The target is a transcriptional regulator: MTLSVSAWLQHKIDEYTFSVRDITVDFYLAQARLDRADCSLQQLRQFNDTCLDMAEVCQLNGDDQSYLHAMGKLHHRLVQEMGNSDRDRLFRIQAYQLARLSLTRLCHQLAMIGEWDKATALQSEFMRHAGWIF

The starting design is a 72-residue minibinder: SRLSPYSRAVARELLREYYRARRGIPAEEYPIDDEEVEEELEEDDEPSRSVRAFVEALESGDANALFRFFFQ

The site is mostly helical. The binder's first helix runs along the target from Arg21 to the loop residue Arg36, and its third helix sits against target Arg21, Thr24, Val25 and Tyr28. Its fourth helix reaches a largely nonpolar patch that includes target Val20, Phe27, Met54 and Ala70.

All structures and binding effects here are computed, not measured. Each variant mutates the parent, meaning the best binder so far, and the parent stays the same unless a replacement is announced.

## Position 71

What happens with alanine in place of Phe71, in the fourth helix?

Prediction: Binding is expected to stay about the same. The phenylalanine ring rests against target Cys58, Ser66, His69 and Ala70, whereas alanine makes only a backbone hydrogen bond to His69. Binder Phe67 also loses touch with target Val57. The ring apparently contributes less than its contacts suggest.

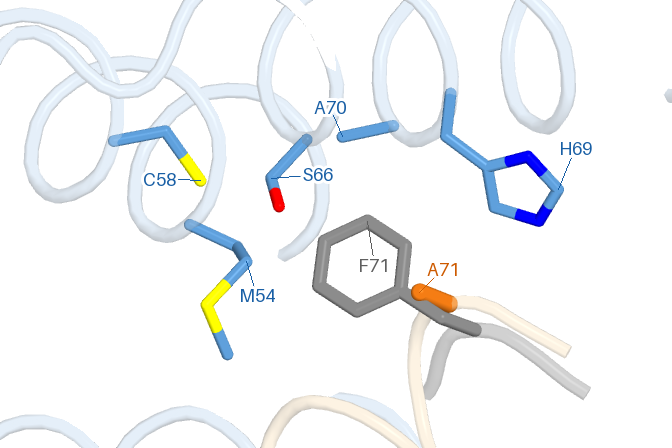
Alanine (orange) in place of Phe71 (gray), with target Cys58, Ser66, His69 and Ala70 in blue. Each close-up shows one of several predicted models, with close polar atoms joined by dashes; the text follows the consensus of the predictions, so the two can differ.

## Position 17

How does isoleucine in place of Glu17 fare in the first helix?

Prediction: This variant is expected to be a stronger binder and becomes the parent. Glutamate forms salt bridges with target Arg33 and Arg36. Isoleucine lies against both arginines and target Ala32, with a backbone hydrogen bond to Arg36, and may suit the arginines' nonpolar stems. Binder Glu13 meanwhile picks up a salt bridge to target Arg33 and contact with Leu29.

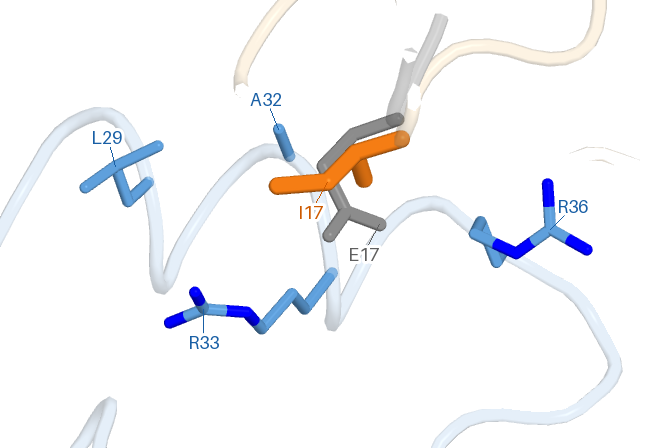
Isoleucine in place of Glu17, beside target Leu29, Ala32, Arg33 and Arg36.

## Positions 13 and 50

What about arginine in place of Glu13 and aspartate in place of Ser50?

Prediction: A far weaker binder is expected, with no reliable pose. In the parent, Glu13 pairs with target Arg33, and Ser50, in the third helix, makes a backbone hydrogen bond to target Tyr28. The new arginine may repel Arg33, but either mutation could be responsible.

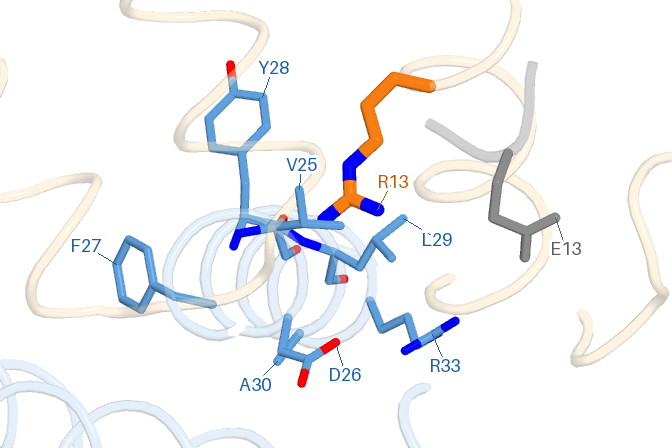
Arginine in place of Glu13, overlaid on the parent's pose near target Leu29 and Arg33.

## Position 58

What does aspartate in place of Leu58 do in the third helix?

Prediction: It is expected to make a far weaker binder. Leucine covers target Arg21 and Val25, and the variant cannot be placed with confidence. Even with an arginine nearby, a short, charged side chain seems a poor substitute for nonpolar packing.

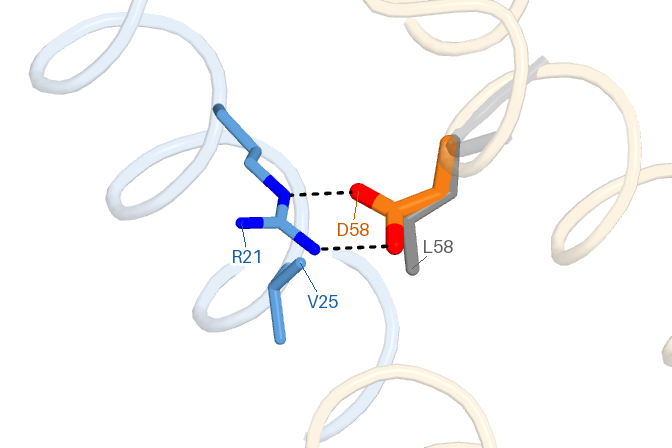
Aspartate in place of Leu58, with target Arg21 and Val25.

## Position 54

How does the third helix respond to leucine in place of Phe54?

Prediction: Expected binding is essentially unchanged. Phenylalanine spans target Thr24, Val25 and Tyr28, while leucine reaches only Tyr28. Binder Glu13 also loses its salt bridge. A smaller hydrophobic side chain appears sufficient, though the parent keeps Phe54.

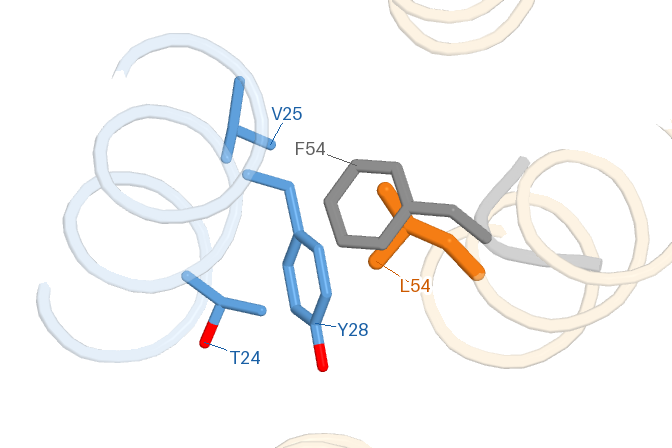
Leucine in place of Phe54, with target Thr24, Val25 and Tyr28.

## Positions 17 and 19

What follows from glutamate in place of Ile17 and arginine in place of Tyr19?

Prediction: The variant is expected to be a weaker binder. Glu17 regains its salt bridges to target Arg33 and Arg36, but binder Glu13 lets go of target Leu29 and Arg33. Neither residue at binder position 19 contacts the target steadily. The result fits the earlier preference for isoleucine, although Arg19 may contribute.

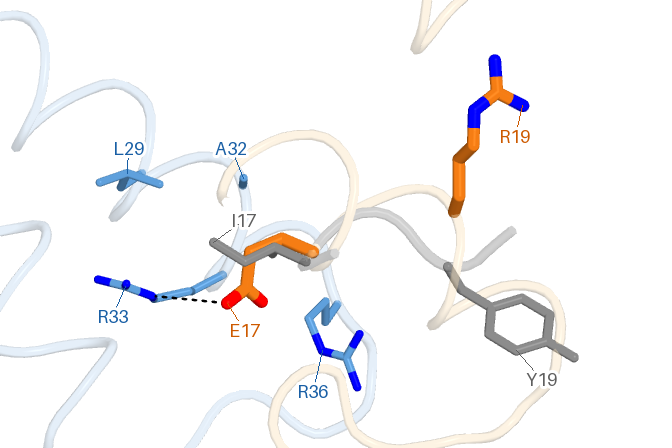
Glutamate in place of Ile17 and arginine in place of Tyr19, with target Ala32, Arg33 and Arg36.

## Positions 14 and 58

What comes of tyrosine in place of Leu14 and lysine in place of Leu58?

Prediction: The pair is expected to give a far weaker binder, and no dependable pose emerges. Leu14, in the first helix, normally meets target Tyr28 and Leu29, while Leu58 meets target Arg21 and Val25. Extra bulk at the first site, a positive charge beside Arg21, or both could be the cause.

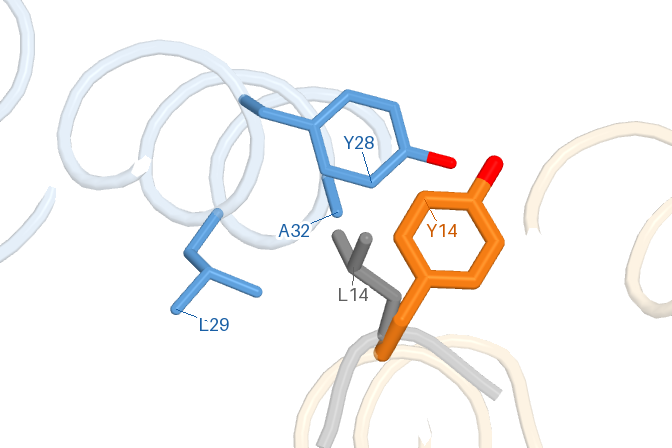
Tyrosine in place of Leu14, near target Tyr28, Leu29 and Ala32.

## Positions 66 and 70

How does the fourth helix take aspartate in place of Leu66 and isoleucine in place of Phe70?

Prediction: A much weaker binder is expected. Aspartate gives up leucine's contacts with target Arg21 and Thr24, and binder Leu58 loses Arg21 too. Isoleucine keeps target Phe27 but exchanges Met54, Ala70 and Lys73 for Thr24 and Tyr28. Lost nonpolar packing is a plausible reason, though the two effects cannot be separated.

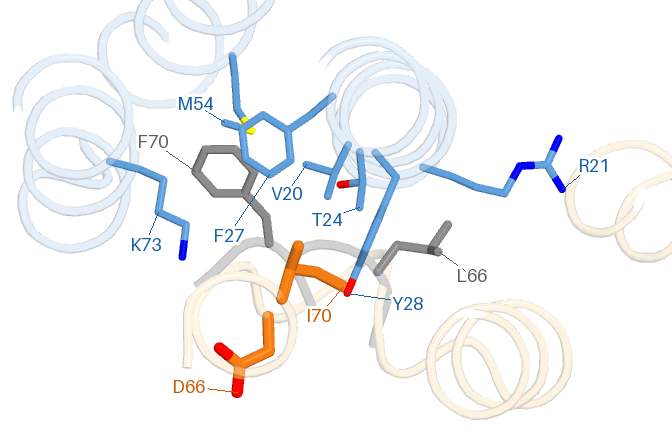
Aspartate in place of Leu66 and isoleucine in place of Phe70, with target Arg21, Thr24, Phe27 and Met54.

## Position 69

What is the effect of tyrosine in place of Phe69?

Prediction: This is expected to be a weaker binder. Both rings lean from the fourth helix onto target Tyr28, and tyrosine adds a hydrogen bond to it. The contacts do not explain the decline, though a hydroxyl must shed water to bond at an interface and may not recover that cost.

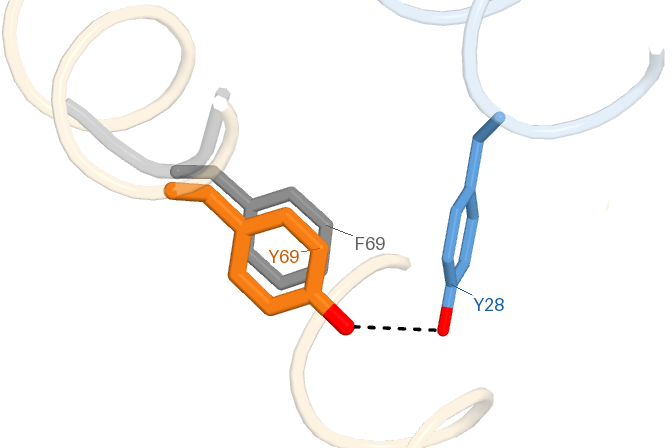
Tyrosine in place of Phe69, next to target Tyr28.

## Position 13

What happens with leucine in place of Glu13?

Prediction: The mutation is expected to yield a weaker binder. Glutamate lies against target Leu29 and pairs with Arg33, whereas leucine only grazes Leu29. Since the Leu54 variant loses that salt bridge without a clear penalty, the combined loss of packing and charge pairing may be what matters.

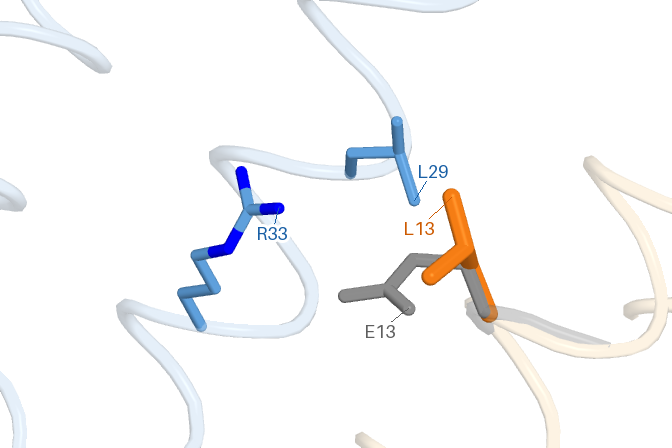
Leucine in place of Glu13, with target Leu29 and Arg33.

## Positions 54 and 58

What about histidine in place of Phe54 and tyrosine in place of Leu58?

Prediction: This variant is expected to be a far weaker binder, and its placement is uncertain. The parent's residues together cover target Arg21, Thr24, Val25 and Tyr28. Both replacements are more polar and tyrosine is bulkier than leucine, so either could disturb the fit.

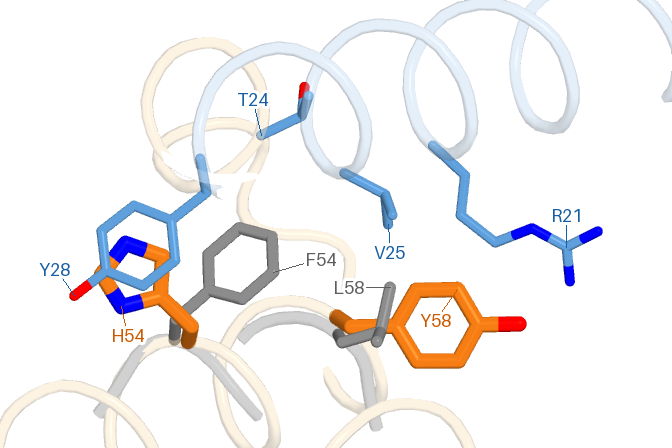
Histidine in place of Phe54 and tyrosine in place of Leu58, overlaid on the parent's pose by target Arg21, Thr24, Val25 and Tyr28.

## Positions 20 and 63

What comes of glycine in place of Arg20 and proline in place of Ala63?

Prediction: A far stronger binder is expected, and both mutations pass into the new parent. Arg20 has no stable target contact in the outgoing parent, and glycine only brushes target Arg36. Proline touches target Tyr16, Thr17 and Val20, just as alanine does. Binder Ile25 gains a backbone hydrogen bond to Arg36. Proline may steady the beginning of the fourth helix, and removing a positive charge may ease the approach to Arg36, but neither mutation is tested alone.

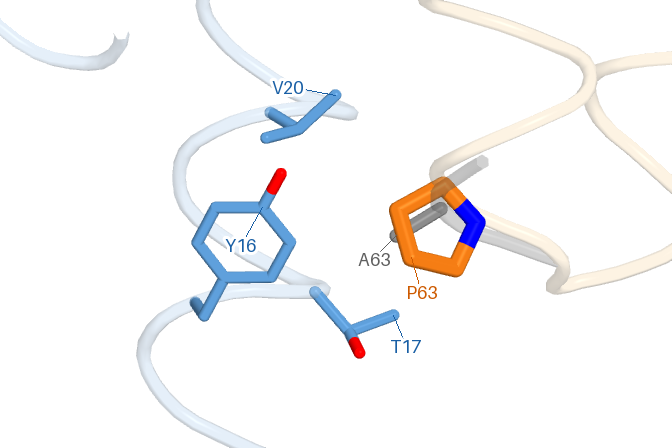
Proline in place of Ala63, with target Tyr16, Thr17 and Val20.

## Positions 25 and 50

How do valine in place of Ile25 and alanine in place of Ser50 fare?

Prediction: Together they are expected to make a weaker binder. Valine, in a loop, keeps the backbone hydrogen bond to target Arg36. Alanine loses serine's faint contact with target Tyr28, and binder Tyr18 loses a hydrogen bond to target Asp35. These losses may add up, but neither mutation can be singled out.

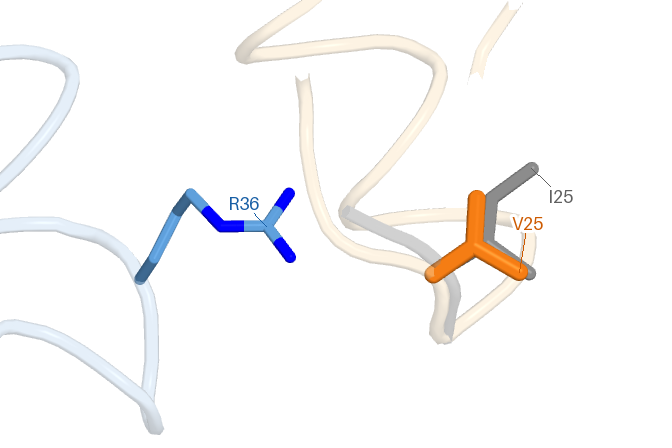
Valine in place of Ile25, beside target Arg36.

## Position 67

What does methionine in place of Phe67 do in the fourth helix?

Prediction: The result is expected to be a stronger binder, and it takes over as parent. Phenylalanine contacts target Val20, Met54 and Cys58, while methionine settles against Met54 and Val57. A flexible chain may follow this nonpolar surface more comfortably than a rigid ring.

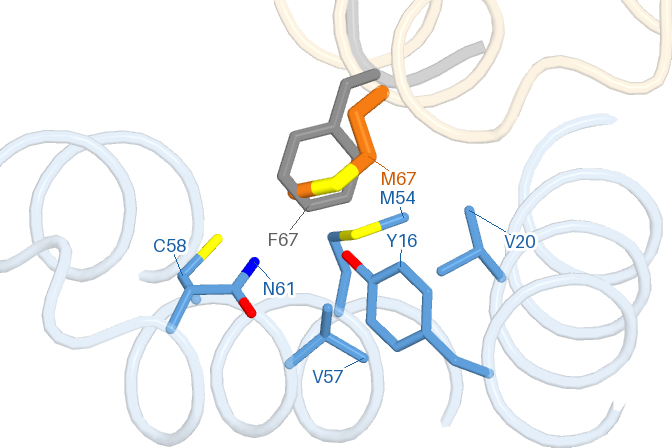
Methionine in place of Phe67, with target Val20, Met54, Val57 and Cys58.

## Methionine at position 17

How does methionine in place of Ile17 compare?

Prediction: A weaker binder is expected. Methionine retains contact with target Ala32 and Arg33 and the backbone hydrogen bond to Arg36, but no longer nestles against Arg36. Isoleucine's branched shape seems to matter beyond its hydrophobicity.

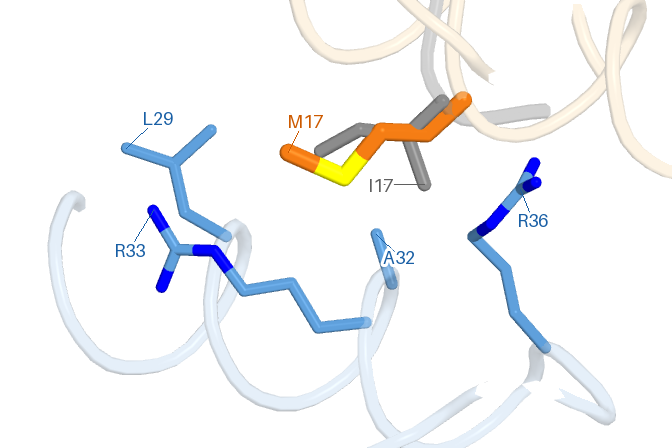
Methionine in place of Ile17, with target Ala32, Arg33 and Arg36.

## Positions 21 and 66

What follows from arginine in place of Ala21 and tryptophan in place of Leu66?

Prediction: The variant is expected to be a weaker binder. The new arginine keeps alanine's contact with target Arg36 and hydrogen-bonds to the backbone of target Asp35. Tryptophan adds target Thr17 and Val20 to leucine's partners, and binder Tyr6 gains a hydrogen bond to target Asp22. However, binder Leu58 loses target Arg21, and binder Pro63 loses target Tyr16 and Val20. The large ring may crowd its neighbors, though the arginine could share the blame.

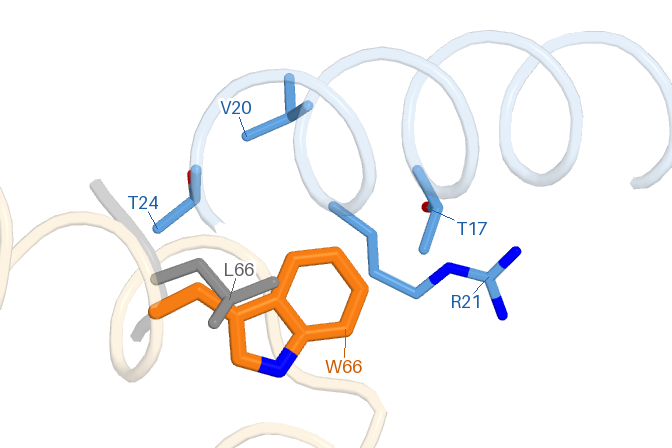
Tryptophan in place of Leu66, with target Thr17, Val20, Arg21 and Thr24.

## Tyrosine at position 17

What is the effect of tyrosine in place of Ile17?

Prediction: It is expected to produce a weaker binder. Tyrosine preserves isoleucine's contacts with target Ala32, Arg33 and Arg36, but binder Glu13 parts from target Leu29 and Arg33. The ring may leave too little room for that neighbor.

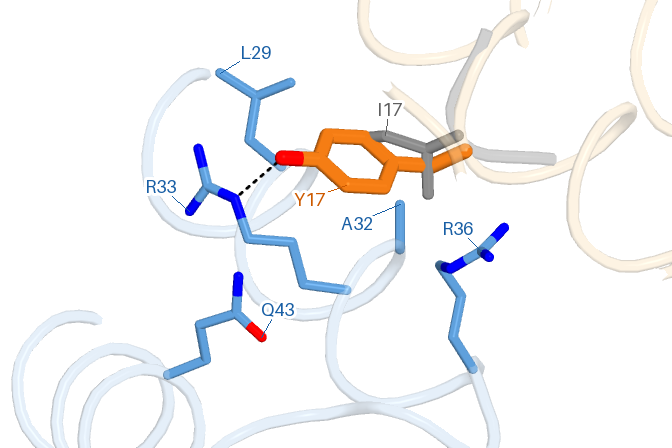
Tyrosine in place of Ile17, with target Leu29, Ala32, Arg33 and Arg36.

## Position 20

What happens with alanine in place of Gly20?

Prediction: An equally good binder is expected, more or less. Both residues only skim target Arg36, although binder Met67 loses target Val57 and binder Phe71 loses target Cys58. Glycine itself appears unnecessary at this spot in the first helix, but the parent is kept.

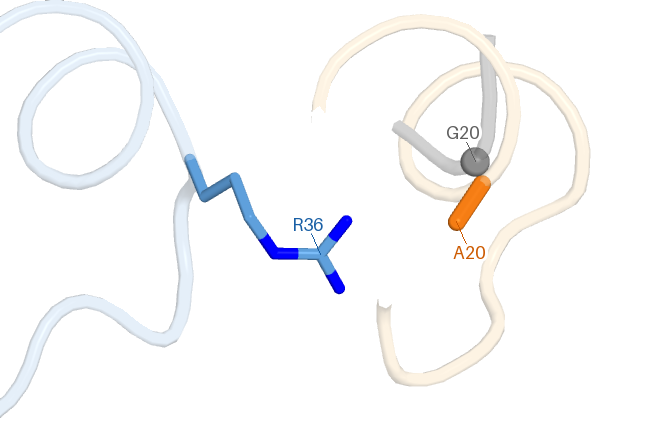
Alanine in place of Gly20, near target Arg36.

## The best design and its lessons

The best design overall is: SRLSPYSRAVARELLRIYYGARRGIPAEEYPIDDEEVEEELEEDDEPSRSVRAFVEALESGDPNALMRFFFQ

It carries isoleucine in place of Glu17, glycine in place of Arg20, proline in place of Ala63 and methionine in place of Phe67. Its interface is modelled with confidence, and it is expected to be a far stronger binder than the start.

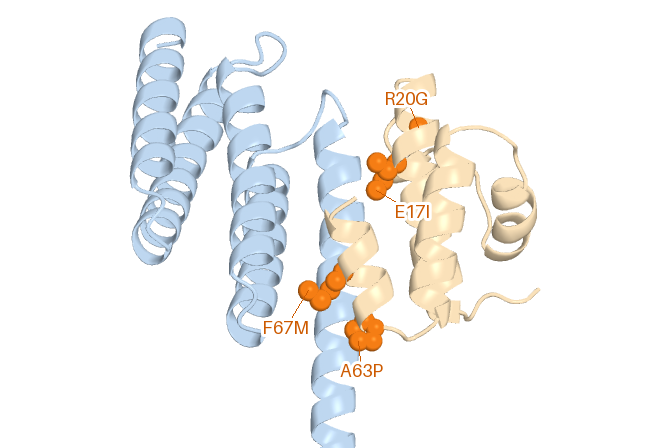
The whole final complex, with the target pale blue, the binder pale orange and side chains that differ from the start as orange spheres.

The predictions favor a nonpolar binder face over target Arg21, Thr24, Val25, Phe27 and Tyr28, supplied by Leu14, Phe54, Leu58, Leu66, Phe69 and Phe70. The evidence is clearest for Leu58 and Phe69, since Leu14, Leu66 and Phe70 change only in paired mutations. Binder position 54 tolerates leucine, and position 71 alanine.

Near target Arg33 and Arg36, the predictions favor glutamate at binder position 13 and compact, branched isoleucine at 17. They also favor flexible methionine at 67, against target Met54, and a small residue at 20 combined with proline at 63.

They argue against charge at binder position 58, a hydroxyl on the ring at 69, and longer or bulkier side chains at 17. On this target, a side chain that fits alongside its neighbors seems to count for more than one that simply adds contacts.